# Mutating a minibinder against an antibiotic biosynthesis monooxygenase

The target is antibiotic biosynthesis monooxygenase from an Anaerolineales bacterium.

Target sequence (possibly a single domain): MYGTIAKVTAQPDKIEALRALAARLELAPGQIARYVYRMDANPQEYMLVAVFENRAAYQANATSPAQHKRFMELRSLLTADPEWHDGDIVDSQVQ

Starting minibinder: NNLTPEEREVAVAGAEAVLEALRQAFREVYEAHQRNGSEETDRARDILVPAVRAAQVHLFRLMQ

Predicted complex (target, then binder):
Amino acid sequence: MYGTIAKVTAQPDKIEALRALAARLELAPGQIARYVYRMDANPQEYMLVAVFENRAAYQANATSPAQHKRFMELRSLLTADPEWHDGDIVDSQVQ
Amino acid sequence: NNLTPEEREVAVAGAEAVLEALRQAFREVYEAHQRNGSEETDRARDILVPAVRAAQVHLFRLMQ
Repeated sequence: MYGTIAKVTAQPDKIEALRALAARLELAPGQIARYVYRMDANPQEYMLVAVFENRAAYQANATSPAQHKRFMELRSLLTADPEWHDGDIVDSQVQ
Repeated sequence: NNLTPEEREVAVAGAEAVLEALRQAFREVYEAHQRNGSEETDRARDILVPAVRAAQVHLFRLMQ
């Protein structure tokens, strides 16, 4: 499995819009899961976690027209560019 | 920097062209890797993902 942990910071007046955007997004082809953390230390700060079957599926989505559209919508709600932390998921366990 | 509306329109068009070229390059390398995976095609995909992201960020900034 492969994915990202992306740090994003919402504009103060866009938090509800960010939550609404997240709620309507469907999983992309090859995506297993998505988690959206609202960080305790800063309620405007969110960690967006995406889990994909493999690196190739992740990279294909990251460069797709559909993901470009999703990026533009997301970025319009943020104070700064996302900080992407991409990597292999080397251990996982789900009940 | 303050761009005139005309200068911004040209900059946006250029940024869109760069983004499309990078996405096309990624598709070609992706398909080549699917046919016959190699270290070269693997490395090219790794380079092109952050390049596409940088082009998207740049385009967003120009449209603001």

Every structure and binding outcome here is predicted from computer models of the two proteins together, and none is measured.

## Step 1: R53Y

Q: What's the verdict on R53Y, in the binder's second helix?

A: Very unfavourable, with much weaker predicted binding than the starting design, our first parent. Binder R53 hydrogen-bonds to target Y58, lies against W84 and forms a salt bridge with D86. Tyrosine keeps the Y58 and W84 contacts and adds target A62, but it has no charge to pair with D86. That missing salt bridge is the likely cost.

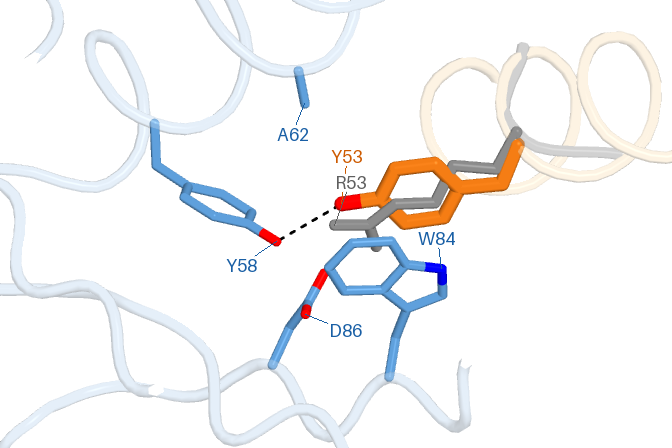
R53Y beside target Y58, A62, W84 and D86, with the old side chain in gray, the new one in orange and the target's residues in blue. Throughout, dashed lines are the polar contacts of just the one model drawn; the text goes by what most predictions agree on, which may be fewer bonds.

## Step 2: R23Y

Q: I'm tempted to drop R23Y, in the first helix. Would that mean missing a better binder?

A: No, drop it; predicted binding declines sharply. Binder R23 hydrogen-bonds to the backbone of target T63 and rests on P65. Tyrosine instead leans on target T63 and H68, hydrogen-bonding to the histidine. Meanwhile, binder L19 and Q56 lose their packing against H68, and binder V57 loses target F71. The bulky ring seems to unsettle the surrounding interface.

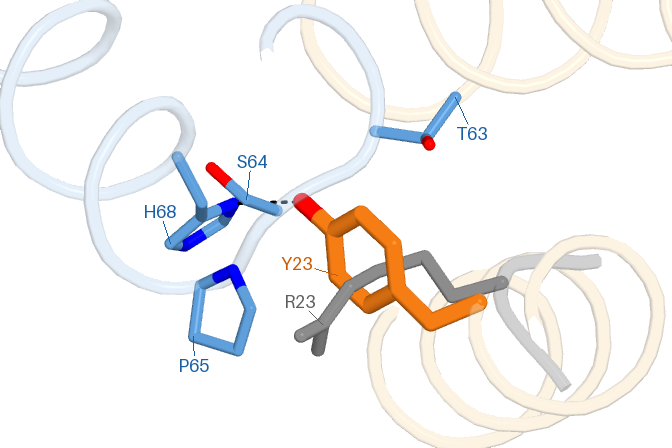
R23Y with target T63, S64, P65 and H68.

## Step 3: F60M

Q: Does the F60M variant bind the target more tightly than the parent?

A: No; binding is predicted to be far weaker. Binder F60, late in the second helix, sits against target M72, R75 and S76. Methionine is hydrophobic too, but its flexible chain may be a poor substitute for a broad, flat ring. The variant can't be placed reliably on the target, so its contacts are unknown.

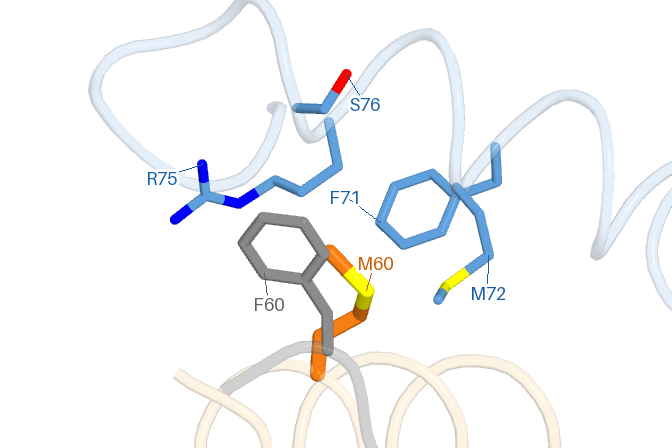
F60M with target F71, M72, R75 and S76.

## Step 4: R45T+Q56W

Q: What's the verdict on R45T+Q56W, both in the second helix?

A: Unfavourable: modelled binding falls steeply. In the parent, binder R45 only grazes target A56 and Q59, while binder Q56 hydrogen-bonds to target H68 and nestles against H68 and F71. Tryptophan may be too large for that space, but with no trustworthy bound arrangement and both mutations made together, neither can be singled out.

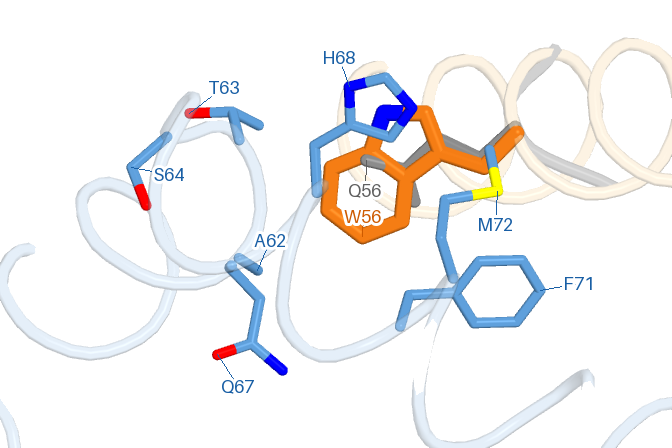
Q56W with nearby target residues, including T63, H68, F71 and M72.

## Step 5: F26Y+R53M

Q: Would dropping F26Y+R53M from the panel cost us a better binder?

A: No, drop it; it's expected to bind far worse. Binder F26, in the first helix, covers target Q59, A60 and T63, and tyrosine adds a hydroxyl that may not fit there. Methionine at binder position 53, like tyrosine earlier, can't form the salt bridge to target D86. Either could matter, and the modelled complex is too uncertain to tell.

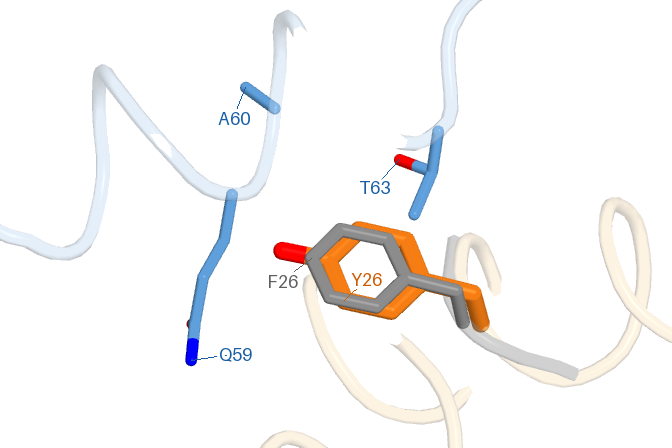
F26Y with target Q59, A60 and T63.

## Step 6: D42E

Q: Does D42E, in the second helix, make the binder hold the target more tightly?

A: Yes, it's predicted to bind more tightly, and D42E joins the parent. Neither aspartate nor the longer glutamate makes a lasting target contact in this comparison. However, binder R45, about a helical turn away, now rests on target A56 and hydrogen-bonds to Q59. The benefit may be indirect, with glutamate helping to position that arginine.

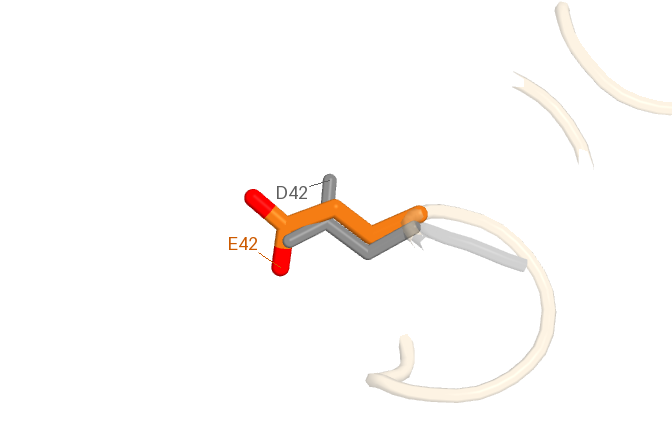
D42E, with no target residue close enough to be drawn.

## Step 7: F26L+V52A

Q: How does F26L+V52A fare?

A: Badly, with much weaker computed binding. Binder F26 and V52 reach target T63 from different helices, and F26 also covers target Q59 and A60. Shrinking both probably leaves this patch poorly filled. No dependable structure emerges to confirm that, and the effects of the two mutations can't be separated.

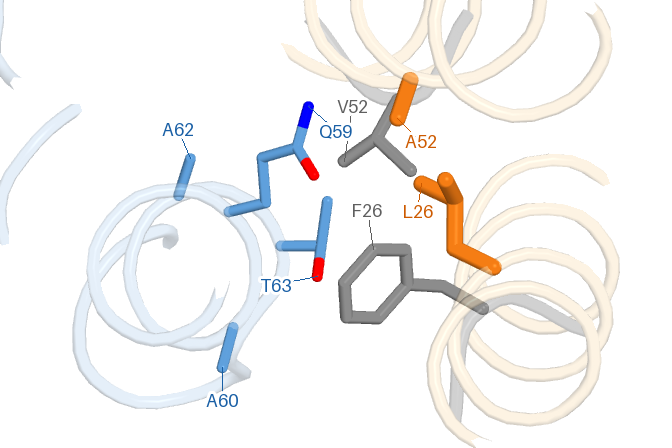
F26L+V52A with target Q59, A60, A62 and T63.

## Step 8: R23Q+R45I

Q: I'm tempted to skip R23Q+R45I. Would I be missing a better binder?

A: No, skip it; predicted binding drops a long way. Binder Q23 still touches target P65 but gives up arginine's contacts with T63. Binder I45 lies against target Q59, but its side chain can't hydrogen-bond, and the contact with target A56 is gone. Both sites lose something, so the blame can't be assigned to either alone.

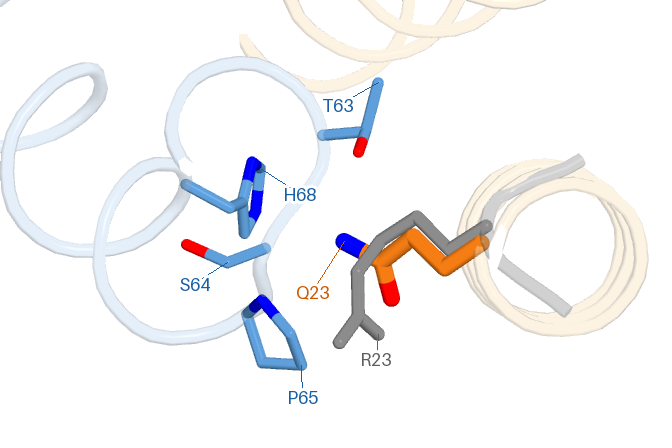
R23Q with target T63, S64, P65 and H68.

## Step 9: F60D

Q: Is F60D a tighter binder than the parent?

A: No; modelled binding is much weaker. Aspartate keeps target M72 and hydrogen-bonds to H68, but leaves R75 and S76 uncovered. The binder also shifts: its R23 gains a hydrogen bond to target H68, and its E42 pairs with target R55, while its R45 comes close to that same positive charge. Binder L19, R23 and R53 lose their packing against target H68, T63 and W84, respectively. A small, charged side chain appears unable to hold the ring's place.

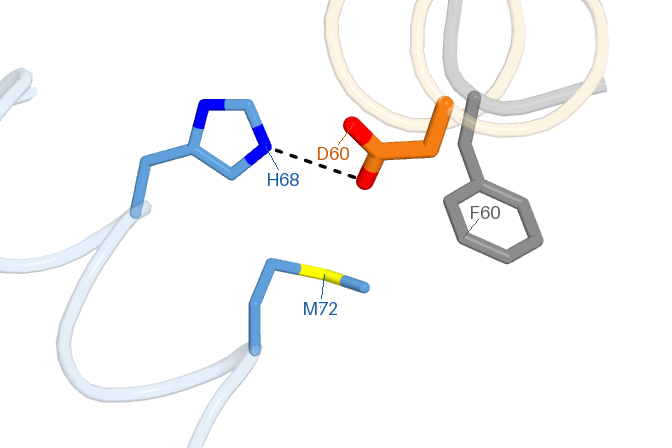
F60D with target H68 and M72, the old binder laid onto the new pose.

## Step 10: M63V

Q: What's the verdict on M63V, near the binder's C-terminus?

A: Neutral. Predicted binding is essentially unchanged, so the parent keeps methionine. Both side chains only brush target M72, which suggests that this position is too peripheral for the swap to matter much.

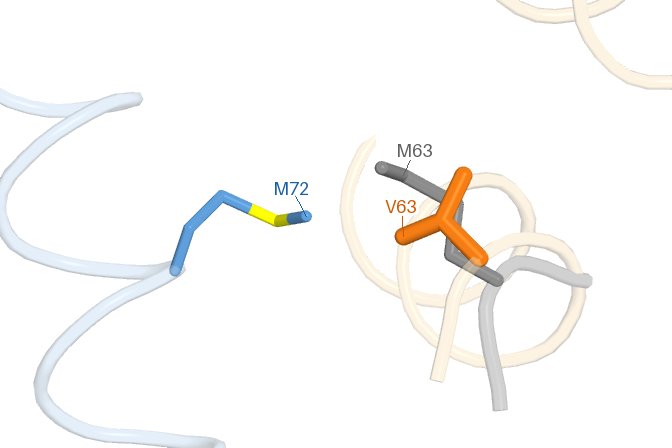
M63V with target M72.

## Step 11: G37P+V57A

Q: If I drop G37P+V57A from the panel, do I miss a better binder?

A: Yes, keep it; it's predicted to bind better, and both mutations join D42E in the parent. Binder position 37, in the loop between the helices, has no stable target contact before or after. Binder V57 sits against target F71 and D81, which alanine hardly reaches. These contacts don't explain the gain. Proline may stiffen the loop, and alanine favours a helix more than valine does, but neither is tested alone.

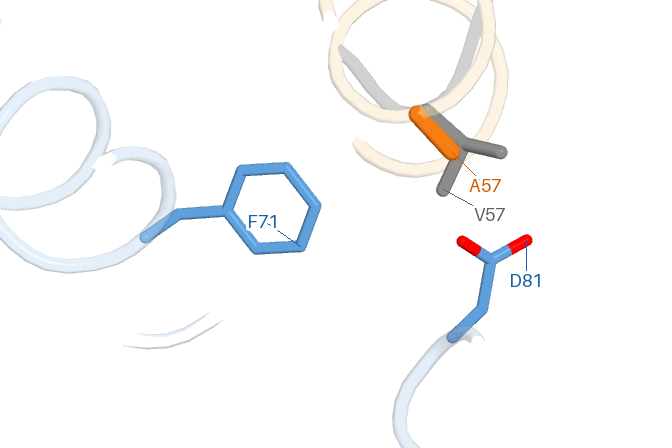
V57A with target F71 and D81.

## Step 12: F60S

Q: Does F60S bind the target more tightly than this parent?

A: No; computed binding is far weaker. Serine reaches target M72 but not R75 or S76. Nearby, binder Q56 loses its hydrogen bond and packing with target H68, and binder L59 comes off M72. As with aspartate, removing the ring seems to loosen the neighbouring contacts too.

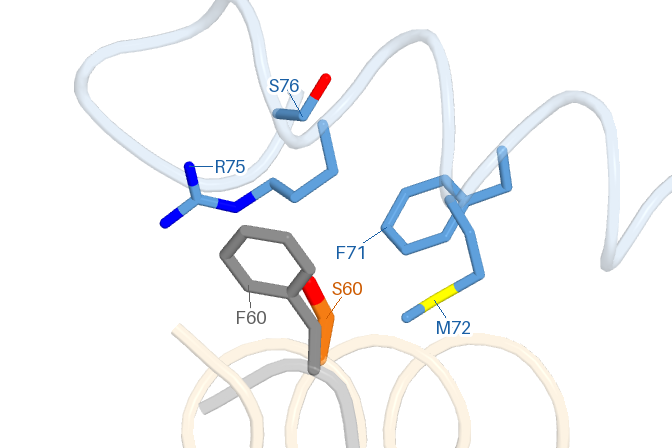
F60S with target F71, M72, R75 and S76.

## Step 13: L59Q+F60L

Q: What's the verdict on the adjacent pair L59Q+F60L?

A: Unfavourable, with a large loss of predicted binding. Binder position 59 trades packing against target M72 for a hydrogen bond to H68, while binder Q56 loses its own bond to that histidine. Binder L60 touches target F71, M72 and R75 but misses S76. The glutamines may compete for H68, or leucine may fit less well than phenylalanine; this pair can't distinguish the two.

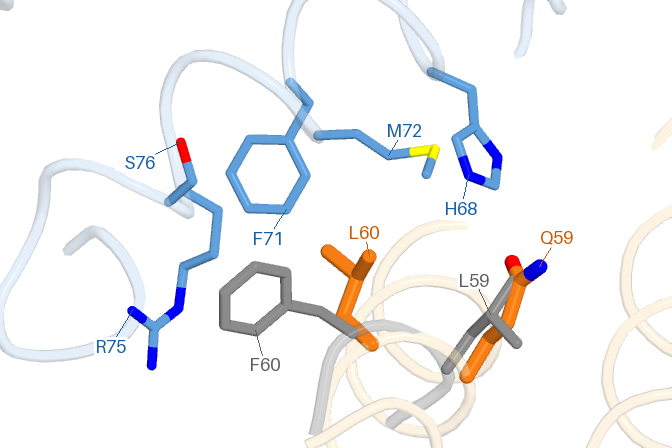
L59Q+F60L with target H68, F71, M72, R75 and S76.

## Step 14: E42Y+F60L

Q: Would leaving out E42Y+F60L mean passing over a better binder?

A: No, leave it out; modelled binding declines steeply. In the current parent, binder E42 forms a salt bridge with target R55, which tyrosine replaces with a hydrogen bond and packing. Binder L60 again gains target F71 and misses S76, and binder L59 loses target M72. F60L is a suspect because it also appears in the previous step, though the lost charge pair could contribute.

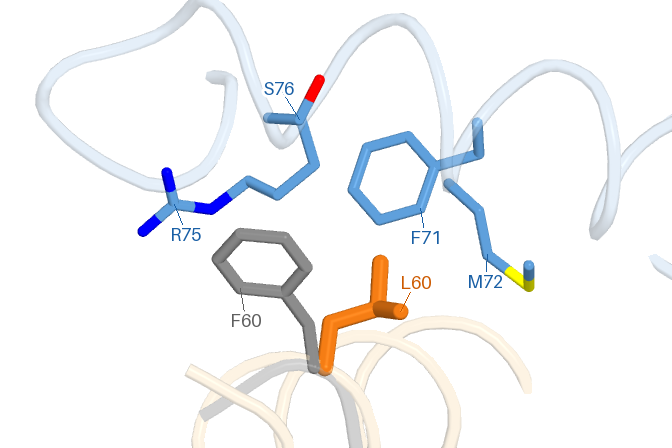
F60L with target F71, M72, R75 and S76.

## Step 15: R23M

Q: Does the R23M variant bind more tightly than the parent?

A: Yes, tighter binding is predicted, and R23M is carried forward. Methionine gives up the hydrogen bond to target T63's backbone and lies against both T63 and P65. The gain comes even though binder R45 loses its hydrogen bond to target Q59 and binder L59 leaves target M72. A slim, flexible, nonpolar chain seems to suit this spot better than charged arginine or bulky tyrosine.

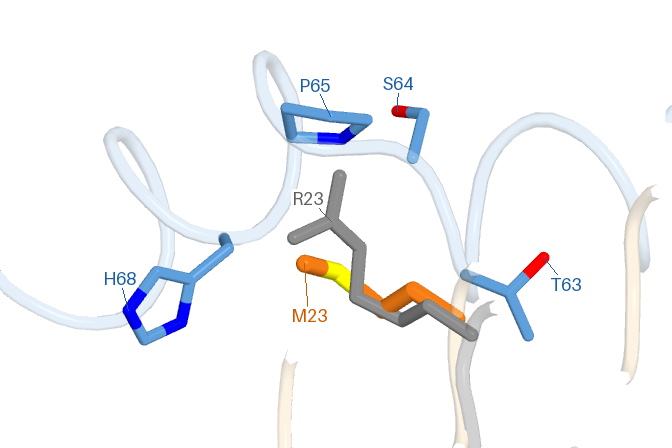
R23M with target T63, S64, P65 and H68.

## Step 16: R61M

Q: What's the verdict on R61M, late in the second helix?

A: Neutral. Computed binding is about the same, and the parent keeps arginine. Methionine loses the salt bridge to target D81 and finds no regular partner, while binder Q56 loses its packing against target H68. The salt bridge may be worth little, as often happens when water can surround both charges.

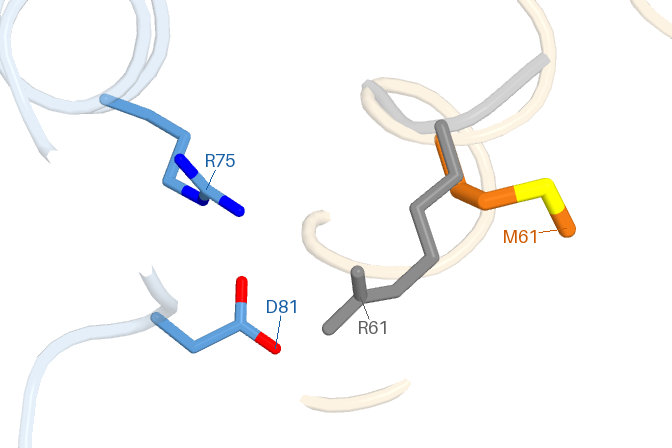
R61M with target R75 and D81.

## The resulting design: R23M+G37P+D42E+V57A

The best design overall carries R23M+G37P+D42E+V57A. It is predicted to bind far better than the starting design, and its interface is modelled with confidence.

Final sequence: NNLTPEEREVAVAGAEAVLEALMQAFREVYEAHQRNPSEETERARDILVPAVRAAQAHLFRLMQ

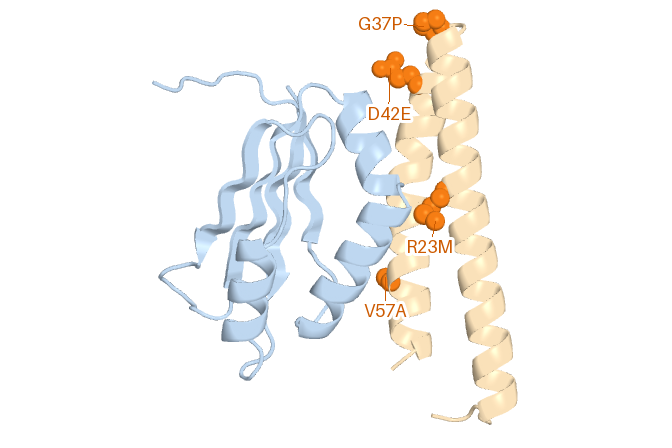
The whole final complex, with the target in pale blue, the binder in pale orange and the side chains changed by R23M+G37P+D42E+V57A as orange spheres.

## What this target wants from a binder

Along the binder's first helix, the predictions favour largely nonpolar side chains: L19 on target H68, M23 on target T63 and P65, F26 across target Q59, A60 and T63, and Y30 on target A56 and A60.

On the second helix, they favour an aromatic ring at position 60 against target M72, R75 and S76, and arginine at 53 to meet target Y58, W84 and D86. Binder Q56 supplies a hydrogen bond to target H68, acidic D46 meets target R55 and Q59, and V49 and V52 fill in against target Q59 and T63. Binder L19, Y30, D46 and V49 are never mutated, so their roles rest on modelled contacts alone. Around this core, the predictions prefer glutamate at 42 and the combination of P37 and A57, and they tolerate R61M or M63V.

They argue against replacing binder F60 with a smaller or non-aromatic residue, removing the charge at 53, or putting tyrosine at 23. Tryptophan at 56 and smaller residues at 26 and 52 also look risky, although that evidence comes only from paired mutations.